The target is an IrrE N-terminal-like domain-containing protein from Chloroflexota. No binding has been measured for anything described here: every structure and every effect is a computed prediction.

Target sequence: MVNPRLKSEKILADLQYNFQDFTIDHFIKWIGELKSRRILSYPLNMSAGLFGAWLTDDEEPNEYIFYRADVPPMHQIHIQLHELAHFLLGHPTLHITRELLAAALRGEGELPFNELARLRSTLKPEDSRSIREVESEILASVIQEQIIRHSQLDQLTRGISSDKNIANYLKDLGMI

The binder is a minibinder of 68 residues that folds into three helices.

Starting design: MTVEELVEKAREVIKKYKEIELFFEFVFKAQDELNELVEKSGFSDIDVFVVFFIERKKFKEEEEKKKQ

Here is the predicted structure of the unmutated complex.
């Protein structure tokens, strides 16, 4: 059985992304160029129980990431990492037209979030959808660790004030 | 508040919501507790987020070992 964390570390290493001065927009652009896809990310108002989605265009090489707008920025980044992880892992998703996308962004259309939520509703490890959510969480967590590590190293290198006790906490854990 | 106290308080919140599998679902569900800690601790929202992320990962790893 393949170690899921090692698989995620290999996927991340193969991206060859430089996490110095990380932004989620730059990371998304890098992945899109590497995979020859246009990846677009949108904040949306979402109903309870739905946090994010990755959907693909039905005709163009476009990938659409949606994340709930009503959470703090660090949470929005993590949601986007989770959806990007689905894409990087090659998980199945749903297709939409650009007309539906445009209508949804104006608040006039309904994206197929109910169908996507069914793909994500299983919390118990009995079928492939539950396995896919665990895989995506592991990859998102591996990426999140790199963001944390490099953010702290960048602050220390530049002499920017960081809470010394948080830096020591991370150092004691081997993160920096 | 010390970082050790923040870690202890974060662990209490993580334990309260231990059945939630995904981190972003946990953060959403525990949002009031996280906000209260940011207000009371003197640590930034980013630092509190980082502590919660790390401590929850550690908690989940410990729980997996107990099931073996």
């Amino acid at each position: 059985m393949v170690n899921p964390r090692l698989k995620s570390e290999k996927i991340l290493a193969d991206l060859q992304y430089n996490f110095q001065d990380f932004t989620i927009d730059h990371f998304i652009k890098w992945i899109g160029e590497l995979k020859s896809r246009r990846i677009l990310s949108y904040p949306l108002n979402m109903s309870a129980g739905l946090f994010g989605a990755w959907l693909t265009d039905d005709e163009e090489p476009n990938e659409y990431i949606f994340y709930r707008a009503d959470v703090p920025p660090m949470h929005q980044i993590h949601i986007q990492l989770h959806e990007l992880a689905h894409f990087l892992l090659g998980h199945p998703t749903l297709h939409i037209t650009r007309e539906l996308l445009a209508a949804a962004l104006r608040g006039e259309g309904e994206l197929p979030f109910n169908e996507l939520a069914r793909l994500r509703s299983t919390l118990k490890p009995e079928d492939s959808r539950s396995i896919r959510e665990v895989e995506s969480e592991i990859l998102a967590s591996v990426i999140q660790e790199q963001i944390i590590r490099h953010s702290q190293l960048d602050q220390l290198t530049r002499g920017i004030s960081s809470d010394k006790n948080i830096a020591n906490y991370l150092k004691d854990l081997g993160m920096i | 508040m010390t970082v050790e106290e923040l870690v202890e308080k974060a662990r209490e919140v993580i334990k309260k919501y231990k059945e939630i599998e995904l981190f972003f679902e946990f953060v959403f569900k525990a949002q009031d507790e996280l906000n209260e800690l940011v207000e009371k601790s003197g640590f930034s929202d980013i630092d509190v987020f980082v502590v919660f992320f790390i401590e929850r990962k550690k908690f989940k790893e410990e729980e997996e070992k107990k099931k073996q």

In the modelled complex, helix 1 lays Val3 and Val7 against the target's Tyr169. The loop before helix 2 places Leu22 on target Glu137. Helix 2 then brings Phe23, Phe24, Val27 and Phe28 to a patch that includes the target's Phe51, His75, His78 and His82. Helix 3 covers the most ground: Phe49 meets target Met74 and His75, Phe53 sits among target Ser141, Gln144, Glu145 and Ile148, and Lys57 forms a salt bridge with target Glu145. This design is the first incumbent, the version each mutant is compared with until a better one replaces it.

## Mutant 1: positions 24, 31 and 57

The mutations are phenylalanine 24 to leucine, glutamine 31 to methionine and lysine 57 to methionine. In the incumbent, Phe24 touches target Phe51, His78 and His82, Gln31 only grazes Asp70 and Val71, and Lys57 pairs with Glu145 while sitting near the like-charged Arg5.

On the matter of these three mutations, predicted binding is about the same, and the incumbent stays. Leu24 keeps the old contacts and adds target Ile79, Met31 settles on Val71, and Met57 still touches Glu145. Losing the salt bridge may be offset by removing the repulsion from Arg5.

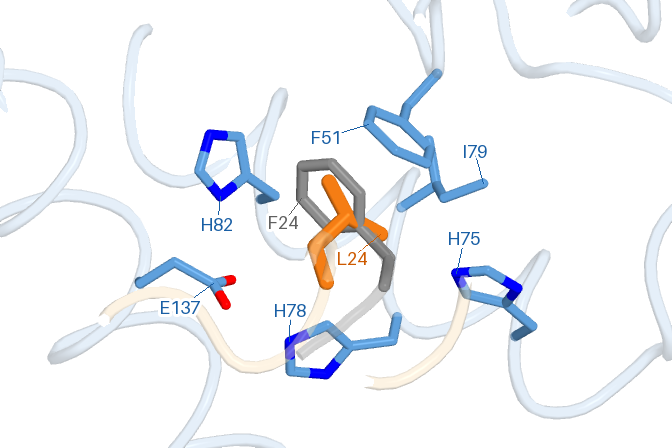
Phenylalanine 24 to leucine, with the old side chain in gray, the new one in orange and target residues including Phe51, His78, Ile79 and His82 in blue. Each close-up shows one of several predicted models, with close polar atoms joined by dashes; the discussion ignores those that don't recur across predictions.

## Mutant 2: positions 34, 53 and 56

Here leucine 34 becomes arginine, phenylalanine 53 becomes glutamine and arginine 56 becomes phenylalanine. Leu34, on helix 2, brushes target His75. Phe53 fills its four-residue site on helix 3, and Arg56 has no steady contact.

The mutant's interface is likely worse than the incumbent's, which remains in place. Gln53 gains a hydrogen bond to target Gln144 but loses Ser141, Glu145 and Ile148. Arg34 still only brushes His75, and Phe56 finds no partner. One polar bond probably does not repay the lost aromatic contact.

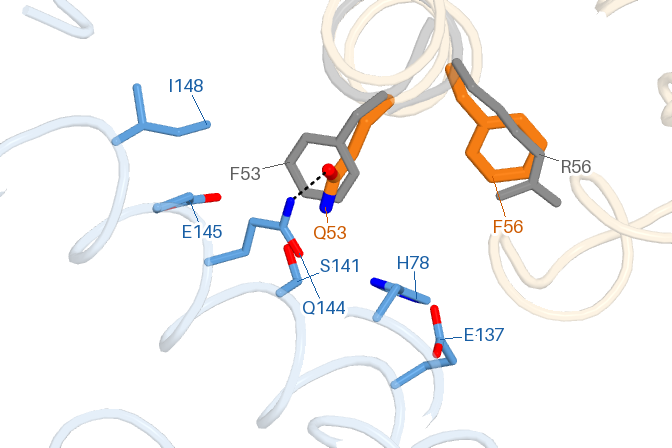
Phenylalanine 53 to glutamine and arginine 56 to phenylalanine, near target Ser141, Gln144, Glu145 and Ile148.

## Mutant 3: positions 25, 27 and 58

The mutations are glutamate 25 to phenylalanine, valine 27 to glutamate and lysine 58 to methionine. Glu25 rests on target Phe51, Val27 on target His75, and Lys58, on helix 3, just reaches Leu173.

Note on this trio: it weakens predicted affinity for the target by a large margin, and the incumbent stays. The model cannot place this mutant reliably, so its new contacts cannot be read. Putting a charge where Val27 was nonpolar is a plausible contributor, though the three mutations are not separated.

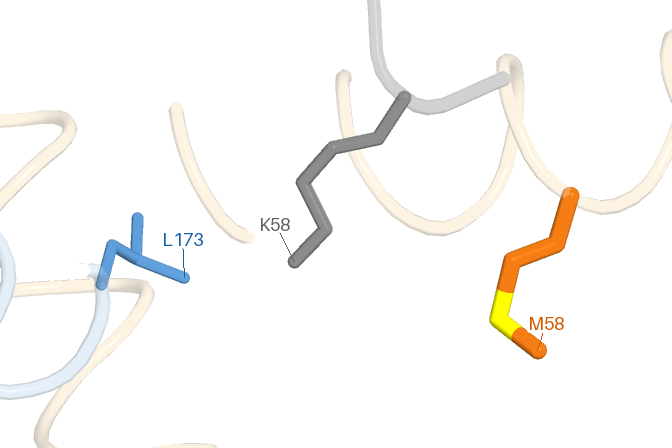
Lysine 58 to methionine, laid onto the earlier design's pose, beside target Leu173.

## Mutant 4: positions 22, 23 and 43

Leucine 22 becomes serine, phenylalanine 23 becomes lysine and phenylalanine 43 becomes tyrosine. Leu22 touches target Glu137. Phe23 covers target His78, and its backbone hydrogen-bonds to Glu137. Phe43, in the loop before helix 3, meets Asp163 and Ile166.

For this binder, the combination is predicted to hinder binding severely, so the incumbent is kept. No trustworthy placement emerges, and individual contacts say nothing. Two nonpolar side chains have given way to polar ones, which may cost the interface much of its grip.

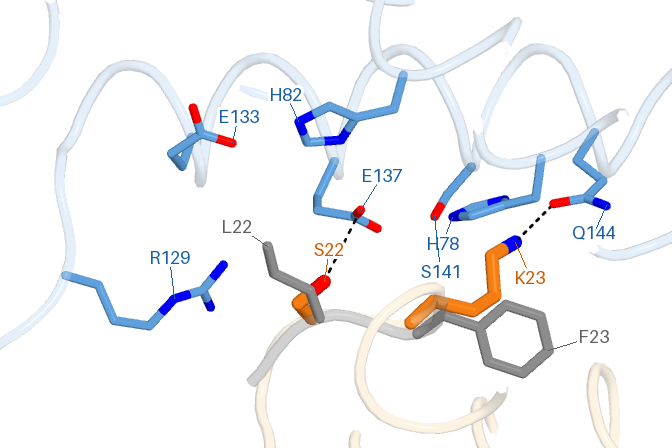
Leucine 22 to serine and phenylalanine 23 to lysine, near target His78, Glu133 and Glu137.

## Mutant 5: positions 45 and 50

Both mutations lie on helix 3: aspartate 45 to glutamate and valine 50 to isoleucine. Asp45 has no steady target contact, while Val50 sits against target Ile148.

The modelled complex suggests that this pair, versus the incumbent, leaves binding about as it was; the incumbent stays. Glu45 now reaches target Pro72, and Ile50 keeps Ile148. Both changes are conservative, one preserving charge and the other a branched nonpolar shape, which fits the small effect.

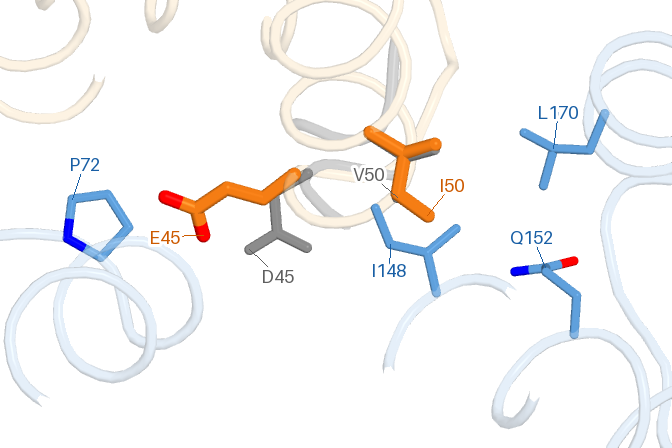
Aspartate 45 to glutamate and valine 50 to isoleucine, with target Pro72 and Ile148.

## Mutant 6: positions 43, 51 and 58

Phenylalanine 43 becomes tyrosine, valine 51 becomes isoleucine and lysine 58 becomes glutamine. Phe43 contacts target Asp163 and Ile166, Val51 contacts Tyr169, and Lys58 grazes Leu173.

On the matter of these mutations, binding is predicted to be roughly unaffected, and the incumbent holds its place. Tyr43 keeps both of Phe43's partners, Ile51 adds Ile166, and Gln58 sits more firmly on Leu173, while the binder's Ile54 loses Tyr169. These small gains and losses may simply cancel.

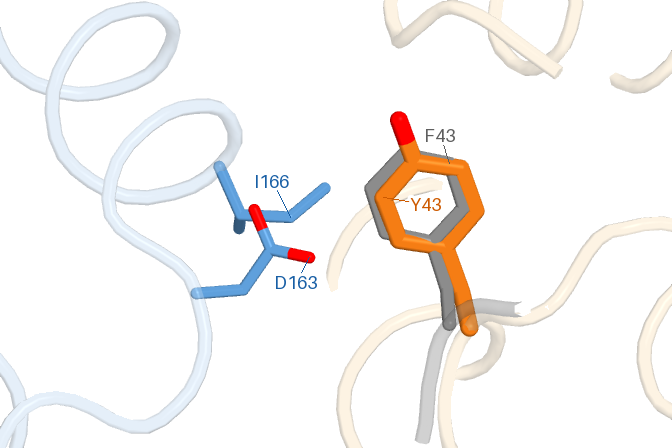
Phenylalanine 43 to tyrosine, beside target Asp163 and Ile166.

## Mutant 7: positions 22 and 53

The mutations are leucine 22 to isoleucine and phenylalanine 53 to arginine. Leu22 leans on target Glu137; Phe53 occupies the site formed by Ser141, Gln144, Glu145 and Ile148.

This interface is likely far worse than that of the incumbent, which stays. The predicted pose is too uncertain to interpret. Leucine to isoleucine is a mild change, so the swap of an aromatic ring for a charged chain at 53 is the likelier culprit, but that is unproven.

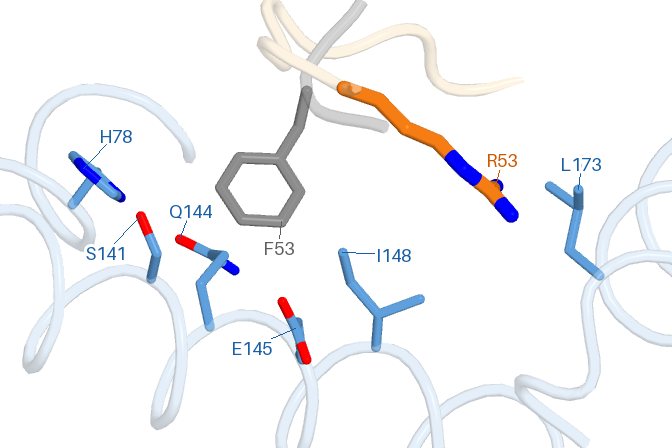
Phenylalanine 53 to arginine, laid onto the earlier design's pose, near target Ser141, Gln144, Glu145 and Ile148.

## Mutant 8: positions 22 and 53

The same two positions change again, now leucine 22 to serine and phenylalanine 53 to isoleucine. The residues replaced, and their contacts, are those of the previous mutant.

Note on this pair: it greatly weakens predicted affinity for the target, and the incumbent remains. Again the model does not commit to a binding pose. Isoleucine is nonpolar but smaller than phenylalanine and not aromatic, so it may fill the site at 53 poorly; Ser22 also gives up nonpolar surface.

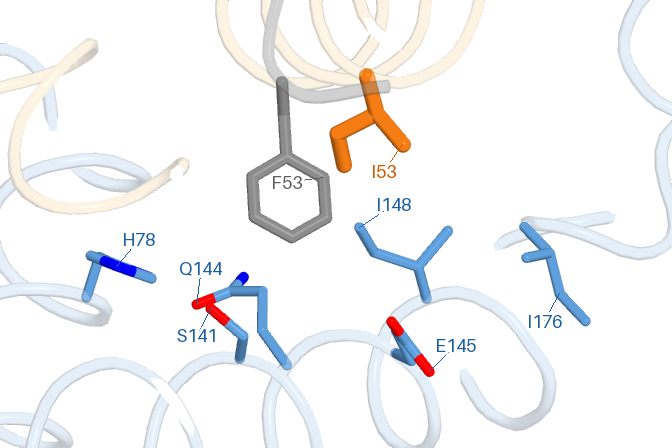
Phenylalanine 53 to isoleucine, near target Gln144, Glu145 and Ile148.

## Mutant 9: positions 31, 50 and 54

Glutamine 31 becomes aspartate, valine 50 becomes leucine and isoleucine 54 becomes valine. Gln31 skims target Asp70 and Val71, Val50 touches Ile148, and Ile54 touches Tyr169.

For this binder, the trio is predicted to hinder binding strongly, and the incumbent is retained. With no dependable pose, the cause stays open. One candidate is charge, since Asp31 would bring a negative group close to the target's negative Asp70.

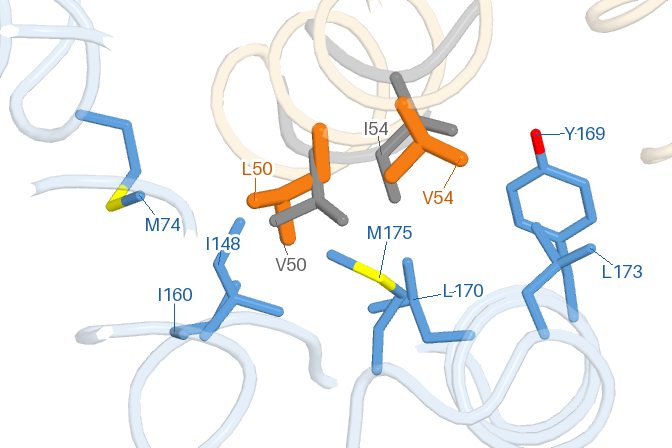
Valine 50 to leucine and isoleucine 54 to valine, near target Ile148, Tyr169 and Leu173.

## Mutant 10: positions 3, 27 and 34

The mutations are valine 3 to glutamine, valine 27 to glutamine and leucine 34 to asparagine. Val3 meets target Asn165 and Tyr169, Val27 meets His75, and Leu34 brushes His75.

The modelled complex suggests that these changes, versus the incumbent, loosen binding greatly; the incumbent stays. The placement is again unreliable. All three replace a nonpolar side chain with a polar one, a shared feature that may explain the loss.

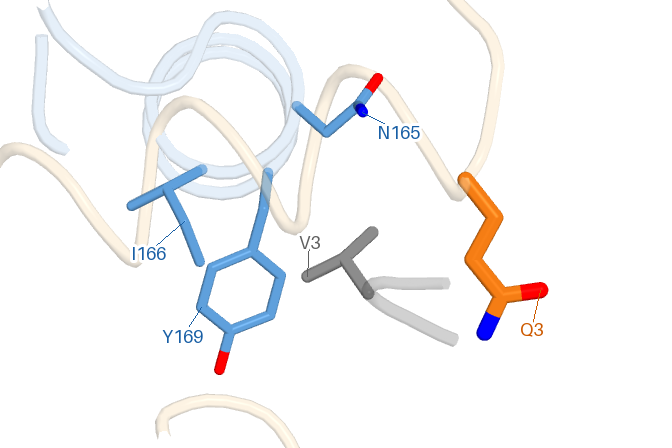
Valine 3 to glutamine, laid onto the earlier design's pose, near target Asn165, Ile166 and Tyr169.

## Mutant 11: positions 22, 24 and 46

Leucine 22 becomes phenylalanine, phenylalanine 24 becomes tyrosine and isoleucine 46 becomes lysine. Leu22 touches target Glu137, Phe24 touches Phe51, His78 and His82, and Ile46, early in helix 3, barely meets Met74.

On the matter of these mutations, predicted binding improves by a large margin, and all three are carried forward in a new incumbent. Phe22 spreads over target Glu133, Val134 and Glu137. Tyr24 holds Phe51 and His82, adds Glu137, and its backbone hydrogen-bonds to His75. Lys46 rests on Met74 and hydrogen-bonds to Ser151. The larger side chain at 22 and the new polar bond at 46 may both help; their shares are unknown.

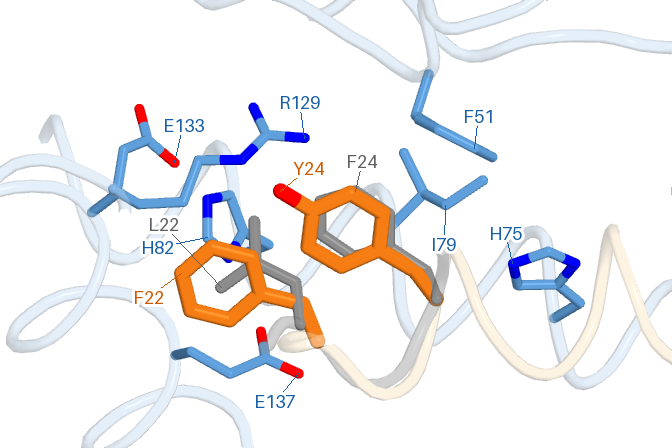
Leucine 22 to phenylalanine and phenylalanine 24 to tyrosine, among target Phe51, His82, Glu133 and Glu137.

## Mutant 12: positions 42 and 43

In the loop before helix 3, glycine 42 becomes tyrosine and phenylalanine 43 becomes glutamine. Gly42 grazes target Lys164, and Phe43 now sits on Lys164 and Ile166.

This interface is likely worse than the incumbent's, so the incumbent stays. Tyr42 finds no steady partner and Gln43 only skims Ile166. The binder's Val3 picks up Ile166, but Val50 loses it. Polar Gln43 probably suits nonpolar Ile166 less well than phenylalanine does.

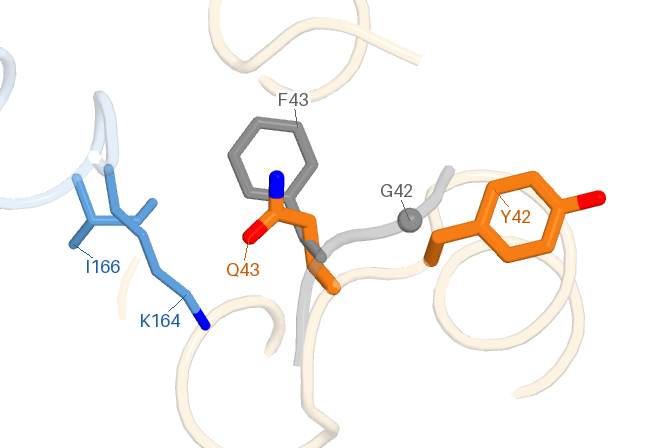
Glycine 42 to tyrosine and phenylalanine 43 to glutamine, near target Lys164 and Ile166.

## Mutant 13: positions 3 and 23

Valine 3 becomes asparagine and phenylalanine 23 becomes lysine. Val3 sits against target Tyr169, and Phe23 against His78.

Note on this pair: it weakens predicted affinity for the target severely, and the incumbent remains. Asn3 makes only glancing contact with the target around Tyr169. Lys23 still touches His78, and the binder's Ile54 even gains Leu173. Contact alone therefore does not explain the size of the drop; lost nonpolar character at both positions may.

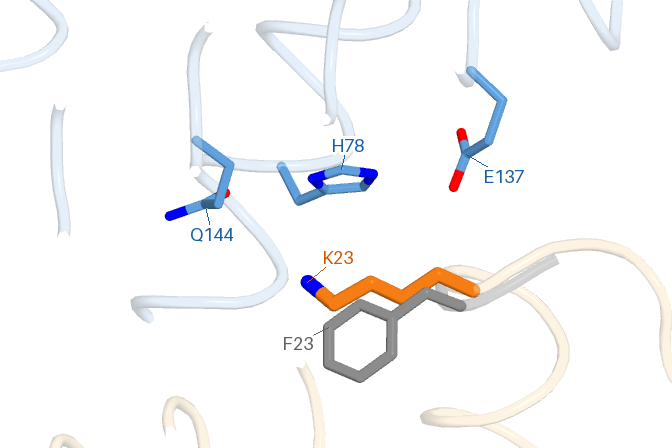
Phenylalanine 23 to lysine, near target His78, Glu137 and Gln144.

## Mutant 14: positions 27 and 41

Valine 27 becomes leucine, and serine 41, at the end of helix 2, becomes phenylalanine. Val27 rests on target His75, while Ser41 scarcely meets Lys164.

For this binder, the pair is predicted to help binding, and both mutations join the new incumbent. Leu27 keeps His75, and the backbone of Phe41 hydrogen-bonds to Lys164. Val3 gains Ile166 as Phe43 gives it up. Leucine's extra nonpolar bulk is one possible reason, but the contacts do not settle which mutation matters.

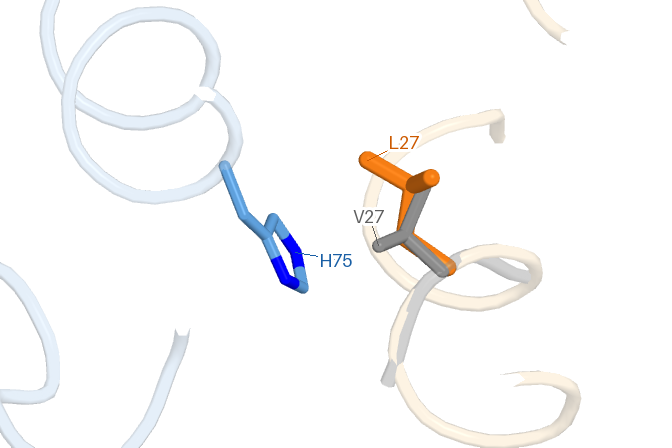
Valine 27 to leucine, against target His75.

## Mutant 15: positions 21, 28 and 45

Glutamate 21 becomes lysine, phenylalanine 28 becomes tryptophan and aspartate 45 becomes tyrosine. Glu21 hardly touches target Val134, Phe28 covers Phe51, Arg68 and Val71, and Asp45 has no steady contact.

The modelled complex suggests that these mutations, versus the incumbent, tighten binding, and they are carried forward. Trp28 keeps all three of Phe28's partners, and Tyr45 reaches Pro72 and Met74. Lys21 lies on Arg129, a like-charged neighbor that offers no obvious benefit. The added aromatic surface at 28 and 45 is the more plausible source of the gain.

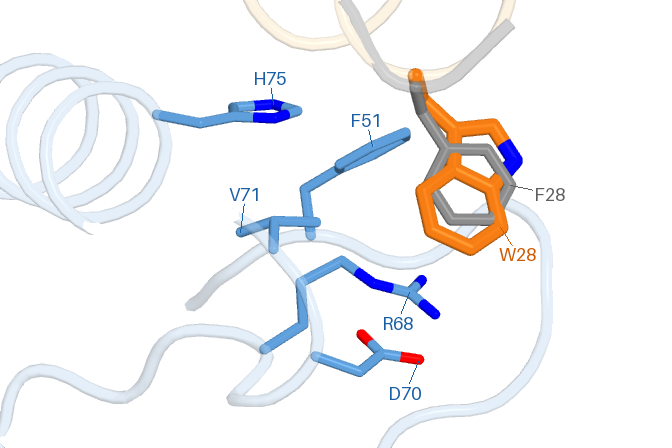
Phenylalanine 28 to tryptophan, over target Phe51, Arg68 and Val71.

## Mutant 16: positions 7, 45 and 53

Valine 7 becomes phenylalanine, tyrosine 45 becomes glutamine and phenylalanine 53 becomes threonine. Val7 touches target Tyr169, Tyr45 touches Pro72 and Met74, and Phe53 still fills its site around Ser141, Gln144, Glu145 and Ile148.

On the matter of these mutations, predicted binding suffers badly, and the incumbent stays. The binder shifts on the target. Phe7 moves to Ile166, Gln45 keeps its partners, and Thr53 retains only Ile148. Contacts with Lys164 from Met1, Val3 and Phe43 vanish. Small, polar Thr53 probably leaves much of its site unfilled.

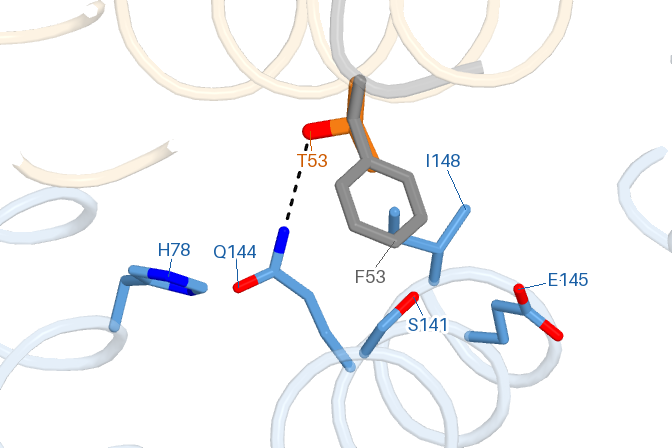
Phenylalanine 53 to threonine, near target Ser141, Gln144, Glu145 and Ile148.

## The final design

The incumbent left standing, from mutant 15, is the overall best, and it is predicted to bind far better than the starting design. It carries eight mutations, at positions 21, 22, 24, 27, 28, 41, 45 and 46.

Final design: MTVEELVEKAREVIKKYKEIKFFYEFLWKAQDELNELVEKFGFSYKDVFVVFFIERKKFKEEEEKKKQ

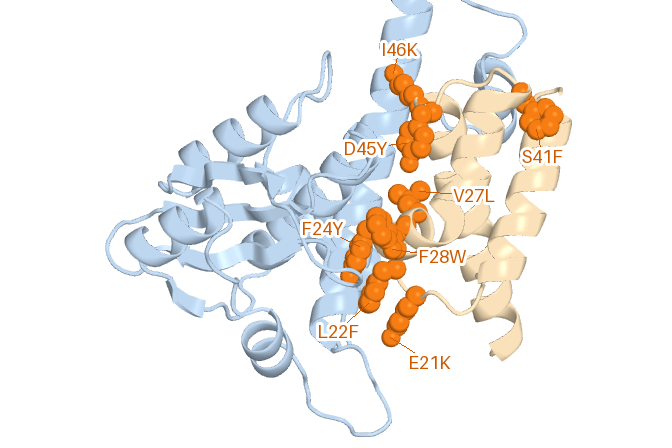
The whole final complex, with the target in pale blue, the binder in pale orange and the side chains that differ from the start as orange spheres.

## What this target wants from a binder

The predictions favor a broad nonpolar and aromatic face with a few well-placed polar contacts. Position 53 gives the most consistent message: glutamine, arginine, isoleucine and threonine all accompany losses, so phenylalanine looks best against target Ser141, Gln144, Glu145 and Ile148, although it never changes alone. Position 23 also seems to want phenylalanine over His78, since lysine appears only in mutants that fare far worse.

Along helix 2, position 27 appears to need a nonpolar side chain against His75: leucine sits in an improved design, glutamate and glutamine in much poorer ones. Position 24 tolerates leucine and does well as tyrosine. Tryptophan at 28 and phenylalanine at 22 belong to improved designs, while serine or isoleucine at 22 does not, though always with other changes.

On helix 1, valine at position 3 is safer than asparagine or glutamine. In the loop, position 43 accepts phenylalanine or tyrosine, while glutamine coincides with a loss. On helix 3, lysine at 46 can reach Ser151 and tyrosine at 45 can cover Pro72 and Met74. The salt bridge from Lys57 to Glu145 appears dispensable, since methionine there, in company, costs little.

What to avoid, then, is polar or charged replacement of the nonpolar residues at 3, 23, 27 and 53, and shrinking the side chain at 53. Because the mutations come in groups, these are predicted tendencies, and testing single changes would sharpen them.